Mutating a minibinder against Qipengyuania heme oxygenase

The target was heme oxygenase from Qipengyuania, or possibly one domain of it: MRQRLRAATATLHDRLDDAMGKMPVGNDTAFARFLTIQYASRKFLDGALAVQKPAKIGIPPSQIDLLVRDLATLGSEPPQIDGYASLVSPAAALGAAWVLSGSSLGNRAMLAQRRKVGLDHADTFLSDPRMPAYFRTLVPLLADDFDTHEQNQMIDGAVMAFTVFLETLSDTELKEAA

The starting design was a 74-residue minibinder: MTPEEELEEALEEGEEIESSDFTPEEKEAAEKAMKLYIELFDKNPGGVPPELNNFNLFFYDPEKALELVEKFAK

Predicted complex (target, then binder):
Amino acid sequence: MRQRLRAATATLHDRLDDAMGKMPVGNDTAFARFLTIQYASRKFLDGALAVQKPAKIGIPPSQIDLLVRDLATLGSEPPQIDGYASLVSPAAALGAAWVLSGSSLGNRAMLAQRRKVGLDHADTFLSDPRMPAYFRTLVPLLADDFDTHEQNQMIDGAVMAFTVFLETLSDTELKEAA
Amino acid sequence: MTPEEELEEALEEGEEIESSDFTPEEKEAAEKAMKLYIELFDKNPGGVPPELNNFNLFFYDPEKALELVEKFAK
């Protein structure tokens, strides 16, 4: 299942990575923008996962409180988020959870980059050990048997989660351009 | 822990989780890319350029990640 998820989301992943590479994390203004995108995206997805739990695993840990704390440290207020994403099945929720937790693998590397340039504040989101631990639990479950319907739902959930990140990034860019 | 030790642990953790379904070519590319990335990070007081903030690429598409890191390691 992992190879199908990667293949189905490869273009979205490339778009997100290209856009994220424009936000140098060693700059607190750019880092606050990065955290704002993380907050908005994760709050929207957390709402969906609260209603529809992932198949075979619990709900991912919420990082919202960590993001609020780090944004406050940077002198920023979290944006107002009205509404929540929707997930049609436990398989779709598992796909969304894969995206949400898989992004955590880069967080400790970003933490290292900030510390390299002497920035050791606003680091509770990047240093959260719970999400890498959740991802380590999730990945083996993708080797289980899923029927074709469940596989398609899992892809749809993953695509939706990437789309949420891309949409919040676009909205943030439009506000900054204004 | 030093920033260099933190980076090495982060990249090793990601490789451990993700590499189980890599082809031999992908594993080789991931190892080379991470080695070059760590060398670049260690030798520069400012770490890596922002174009290399895409850490998940090492685990998503390691051959593309190697291509990208090589541009900055020259």

The site was mostly helical. The target offered positive charges at R2, R6, R108, R115, K116 and R136, acidic residues at D14 and D17, nonpolar surface around W98, L105 and F135, and a loop at M23, P24 and V25. All structures and binding effects described here were computed, not measured. Each step mutated the best binder so far, called the template.

Step 1 examined G47->Y + N53->Y, and the result was a predicted loss of binding relative to the template. In the binder's loop, Y47 found no stable partner, while Y53 lay against target G21, P24, V25 and M110 but gave up the asparagine's hydrogen bond to the M23 backbone. Nearby backbone bonds to target Q113 and K116 also disappeared, so the added packing may not have repaid the lost polar contacts.

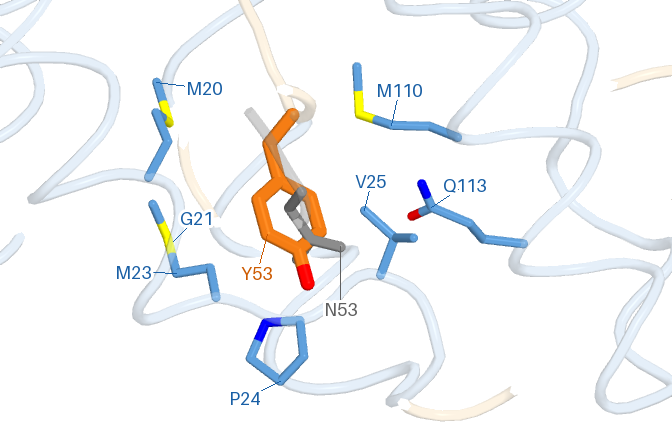
N53->Y near target G21, M23, P24, V25 and M110, with the old side chain gray, the new one orange and target residues blue. In every panel, a dashed line is a polar contact in that particular model; the text follows the consensus of the predictions, so the two can differ.

In step 2, the binder carrying E18->L + P45->F + N53->F + Y60->N was computed to bind less well than the template. Binder Y60, in helix 3, had nestled among target R6, T9, A10, H13 and W98, but the smaller asparagine packed only against H13. Binder L18 lost a salt bridge to target R2, F53 lost the bond to target M23, and F45 stayed peripheral. No single mutation could be blamed.

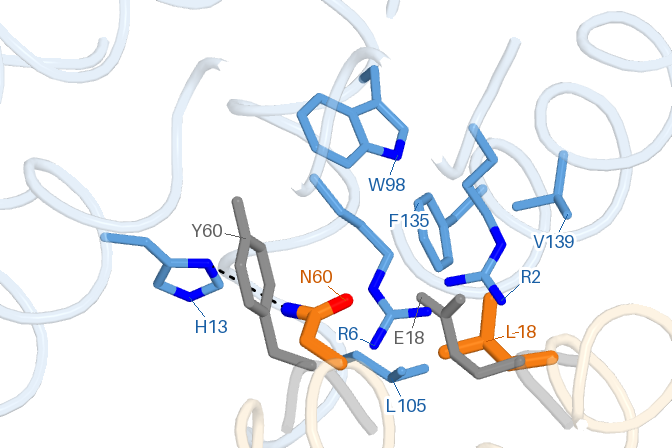
Y60->N and E18->L with target R2, R6, H13, W98 and F135.

With D21->E in step 3, predicted binding stayed about where it was, and the template was kept. The longer loop residue lost its salt bridges to target R2 and R6, while binder E26 picked up R6, perhaps in compensation.

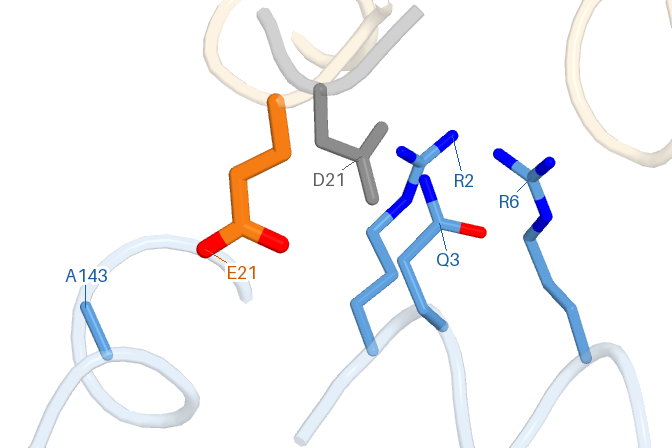
D21->E with target R2, Q3 and R6.

Relative to the template, N44->D + E51->L in step 4 seemed to leave modelled complex formation unaffected, and neither loop mutation was retained. Binder D44 lost a backbone hydrogen bond to target K116, suggesting that this bond was dispensable, and L51 made no lasting contact.

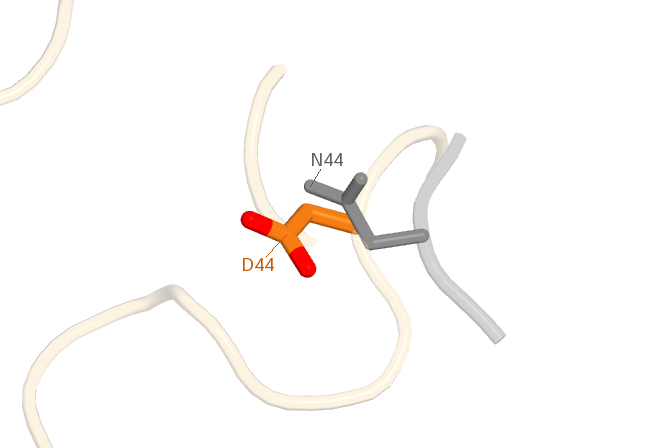
N44->D, with no target residue near enough to be drawn.

Step 5 tested E6->D + S20->Y + D21->N + Y60->W, and predicted binding fell below the template's. Neutral N21 in the binder gave up the salt bridges to target R2 and R6. Binder W60 still packed in the tyrosine's place but hydrogen-bonded to target H13 instead of T9. New contacts from binder D6 to target R115 and binder Y20 to target V139 apparently did not compensate.

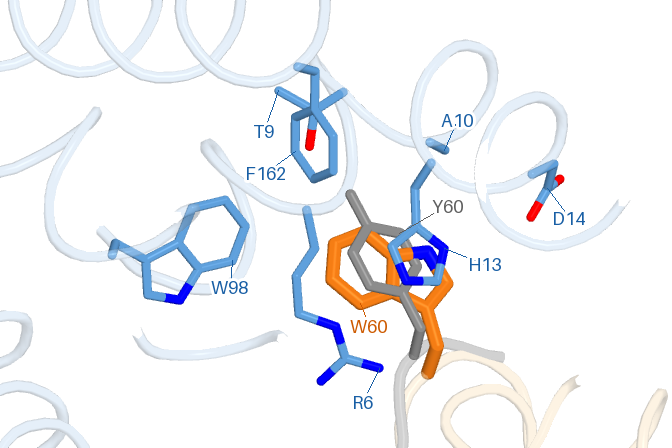
Y60->W with target R6, T9, H13 and W98.

Computationally, the binder carrying E26->Q + N53->Q in step 6 bound better than the template, and it became the new one. Binder Q26, in helix 2, hydrogen-bonded to target Q3, where the glutamate had lacked a steady partner. Binder Q53 moved its hydrogen bond from the backbone of target M23 to that of V25 and packed against P24 and Q113. Glutamine's extra methylene plausibly added packing while preserving an amide, although either mutation could have supplied the gain.

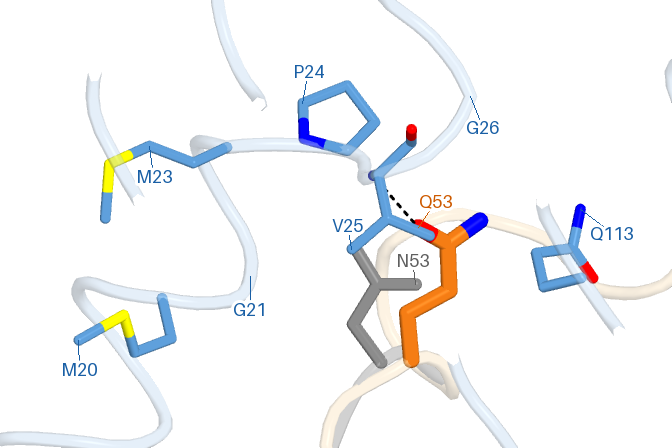
N53->Q with target M23, P24, V25 and Q113.

When it came to E18->A in step 7, predicted binding got better, and the mutation was carried forward. This helix 1 glutamate had formed salt bridges with target R2 and R6 and touched L105 and F135, whereas alanine kept only a backbone hydrogen bond to R2. Binder I17 now packed against target L105. One reading is that holding a carboxylate beside nonpolar surface had cost more than its salt bridges returned.

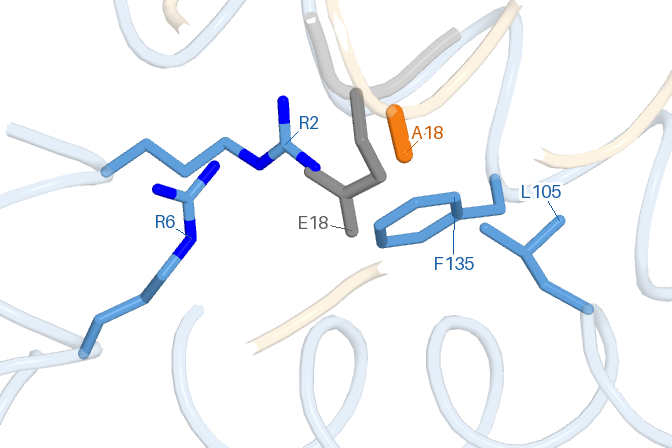
E18->A with target R2, R6, L105 and F135.

Relative to the template, E4->M + E16->D + E51->L + N54->I in step 8 was predicted to strongly disfavor complex formation. The binder's helix 1 mutations removed salt bridges to target K116 and R136, and I54 lost the asparagine's contact with target M20. Binder L51 settled against target A109, M110 and Q113 in a shifted pose. Since leucine had been tolerated there in step 4, the other mutations or their combination with it seemed likelier causes.

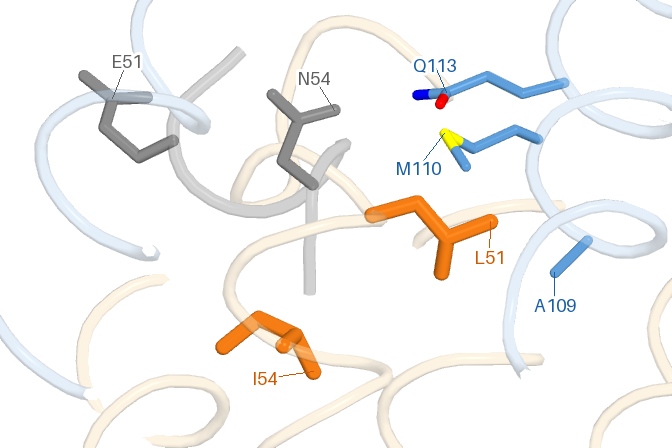
E51->L and N54->I with target A109, M110 and Q113, the old binder laid onto the new pose.

Step 9 examined E6->D + L57->G, and the prediction was parity with the template, which stayed in place. Binder D6 preserved the salt bridge to target R115. Glycine in helix 3 gave up most of the leucine's contact with target H13 and D17, suggesting that this packing contributed little.

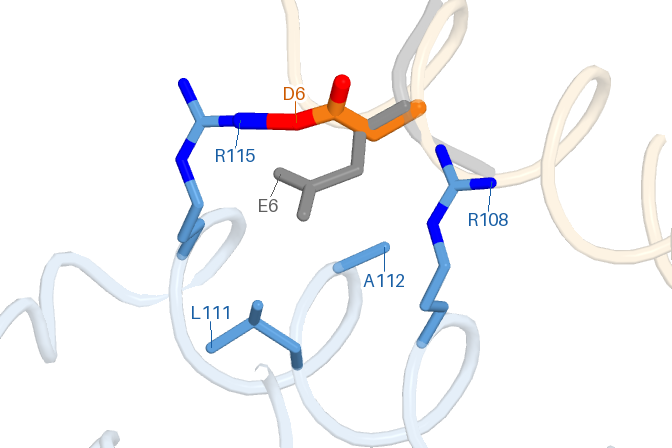
E6->D with target R108, A112 and R115.

In step 10, the binder carrying L57->K was computed to bind comparably to the template and was not adopted. The lysine formed salt bridges with target D14 and D17. Their benefit may have been offset by the cost of drawing charged groups out of water.

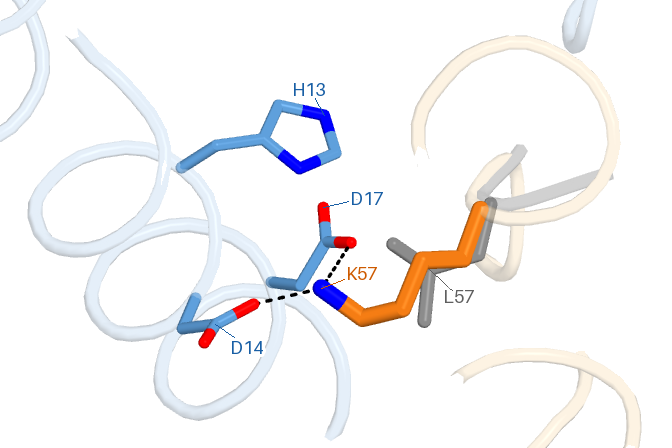
L57->K with target H13, D14 and D17.

With S20->V + F41->R in step 11, predicted binding got far worse. Binder F41, in helix 2, had rested on target A112, Q113 and K116. Arginine held no stable contact there, and the following binder loop lost its backbone bonds to target Q113 and K116. Binder V20 merely added packing against target V139, so replacing a ring with a positive charge beside a target lysine was the likelier problem.

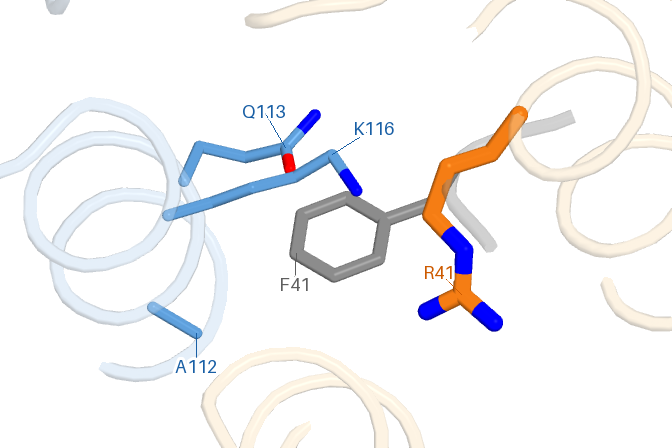
F41->R with target A112, Q113 and K116.

Relative to the template, E6->I + E15->K + D42->N + L68->K in step 12 seemed to favor modelled complex formation, and all were carried forward. Binder I6 kept its packing on target A112, a natural partner for a nonpolar side chain, but lost the salt bridge to R115. Binder K68, in helix 4, paired with target D17, which the leucine had not reached. Binder K15 had no steady partner and N42 only grazed the target. Individual contributions remained unresolved.

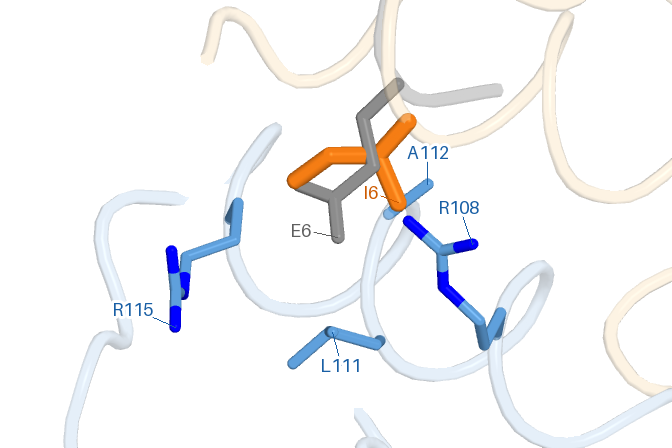
E6->I with target R108, L111, A112 and R115.

Step 13 tested E9->L + E13->W + S20->N + F41->V, and the result was a large predicted loss against the template. The binder's helix 1 mutations removed salt bridges to target R108 and R136, although W13 gained packing on target L105, P132 and F135. Binder V41 no longer reached target A112, while N20 preserved the hydrogen bond to target R2. Lost charge pairing and the smaller side chain at 41 could both have mattered.

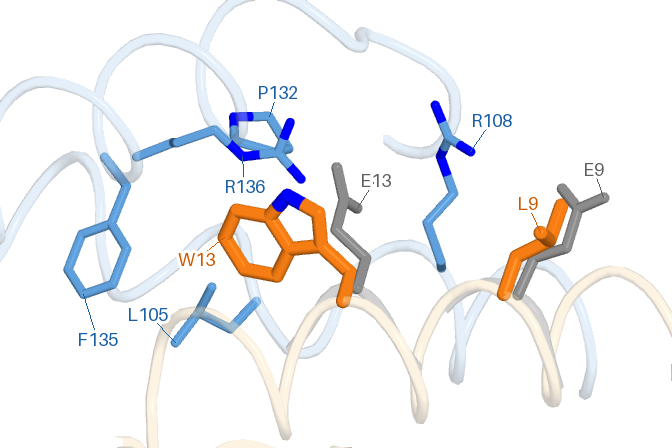
E13->W and E9->L with target L105, R108, P132, F135 and R136.

Computationally, the binder carrying Q53->Y in step 14 bound less well than the template. Tyrosine still packed against target P24 and V25, and added Q113, but lost the glutamine's hydrogen bonds to the backbone of M20, M23 and V25. This isolated mutation suggested that the target loop preferred an amide to a ring, consistent with steps 1 and 2.

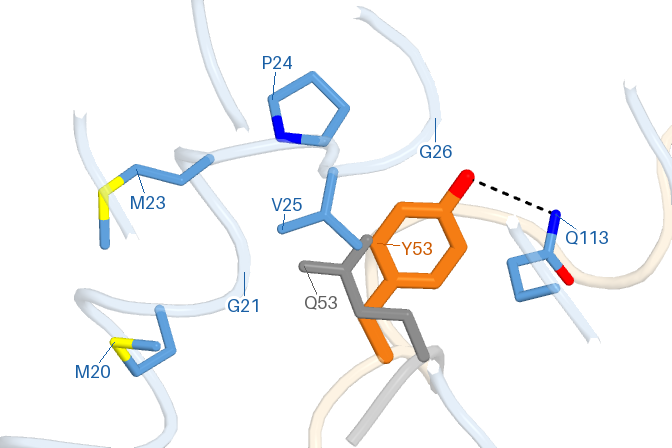
Q53->Y with target M20, M23, P24, V25 and Q113.

When it came to A10->R + Y60->K in step 15, predicted binding got far worse. The complex could not be modelled reliably, so no new contacts could explain the result. In the template, binder A10 lay against target R108 and binder Y60 against target R6, so both mutations may have pushed positive charge toward arginines.

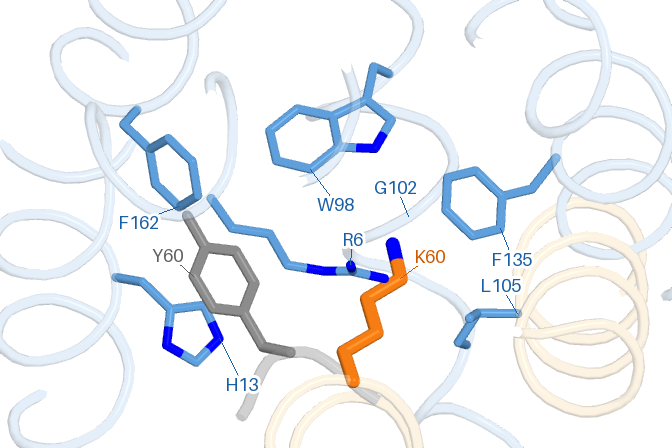
Y60->K with target R6, H13 and W98, the variant laid onto the earlier design's pose.

Relative to the template, E16->T + F41->M + N44->G + V48->A in step 16 was predicted to strongly disfavor complex formation. Binder T16 lost the salt bridge to target R136, and binder E9 lost its bridge to target R108. Binder M41, G44 and A48 largely preserved their predecessors' contacts. Weaker charge pairing along helix 1 was a plausible cause, though the contacts did not clearly explain so large a drop.

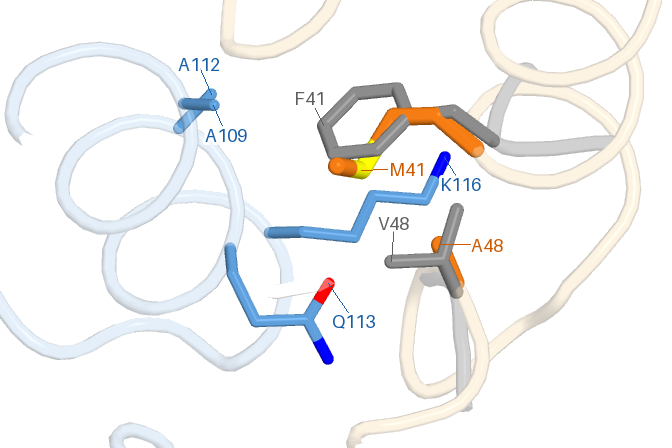
F41->M and V48->A with target A109, A112, Q113 and K116.

The best design was the template from step 12, carrying E6->I + E15->K + E18->A + E26->Q + D42->N + N53->Q + L68->K. It had a confidently modelled interface and was predicted to bind far better than the start. Its sequence was: MTPEEILEEALEEGKEIASSDFTPEQKEAAEKAMKLYIELFNKNPGGVPPELQNFNLFFYDPEKALEKVEKFAK

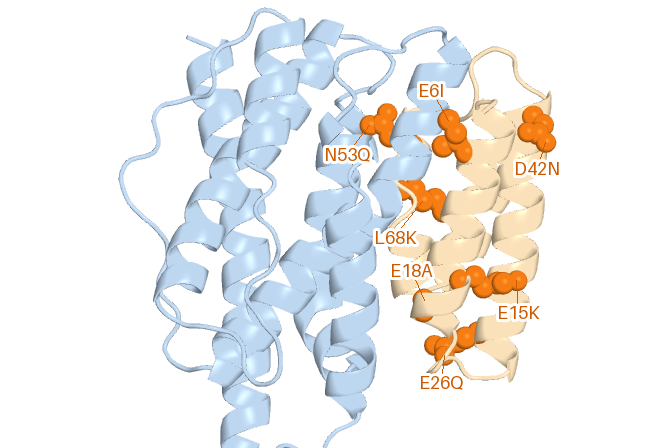
The whole final complex, with the target pale blue, the binder pale orange and side chains that differ from the start as orange spheres.

Overall, the predictions favored a binder with glutamates at 4, 9, 13 and 16 facing target K116, R108 and R136, nonpolar residues at 6, 7 and 17, and alanines at 10 and 18. They favored binder F41 against target A112 and K116, binder Q53 bonding to the target loop's backbone, and binder Y60 among target R6, T9, H13 and W98. Binder lysines at 64 and 68 complemented target D14 and D17, while position 57 was tolerant. The changes to avoid appeared to be rings at 53, replacement of F41 or Y60, and loss of those helix 1 glutamates, although the evidence for the latter two came only from combined mutations.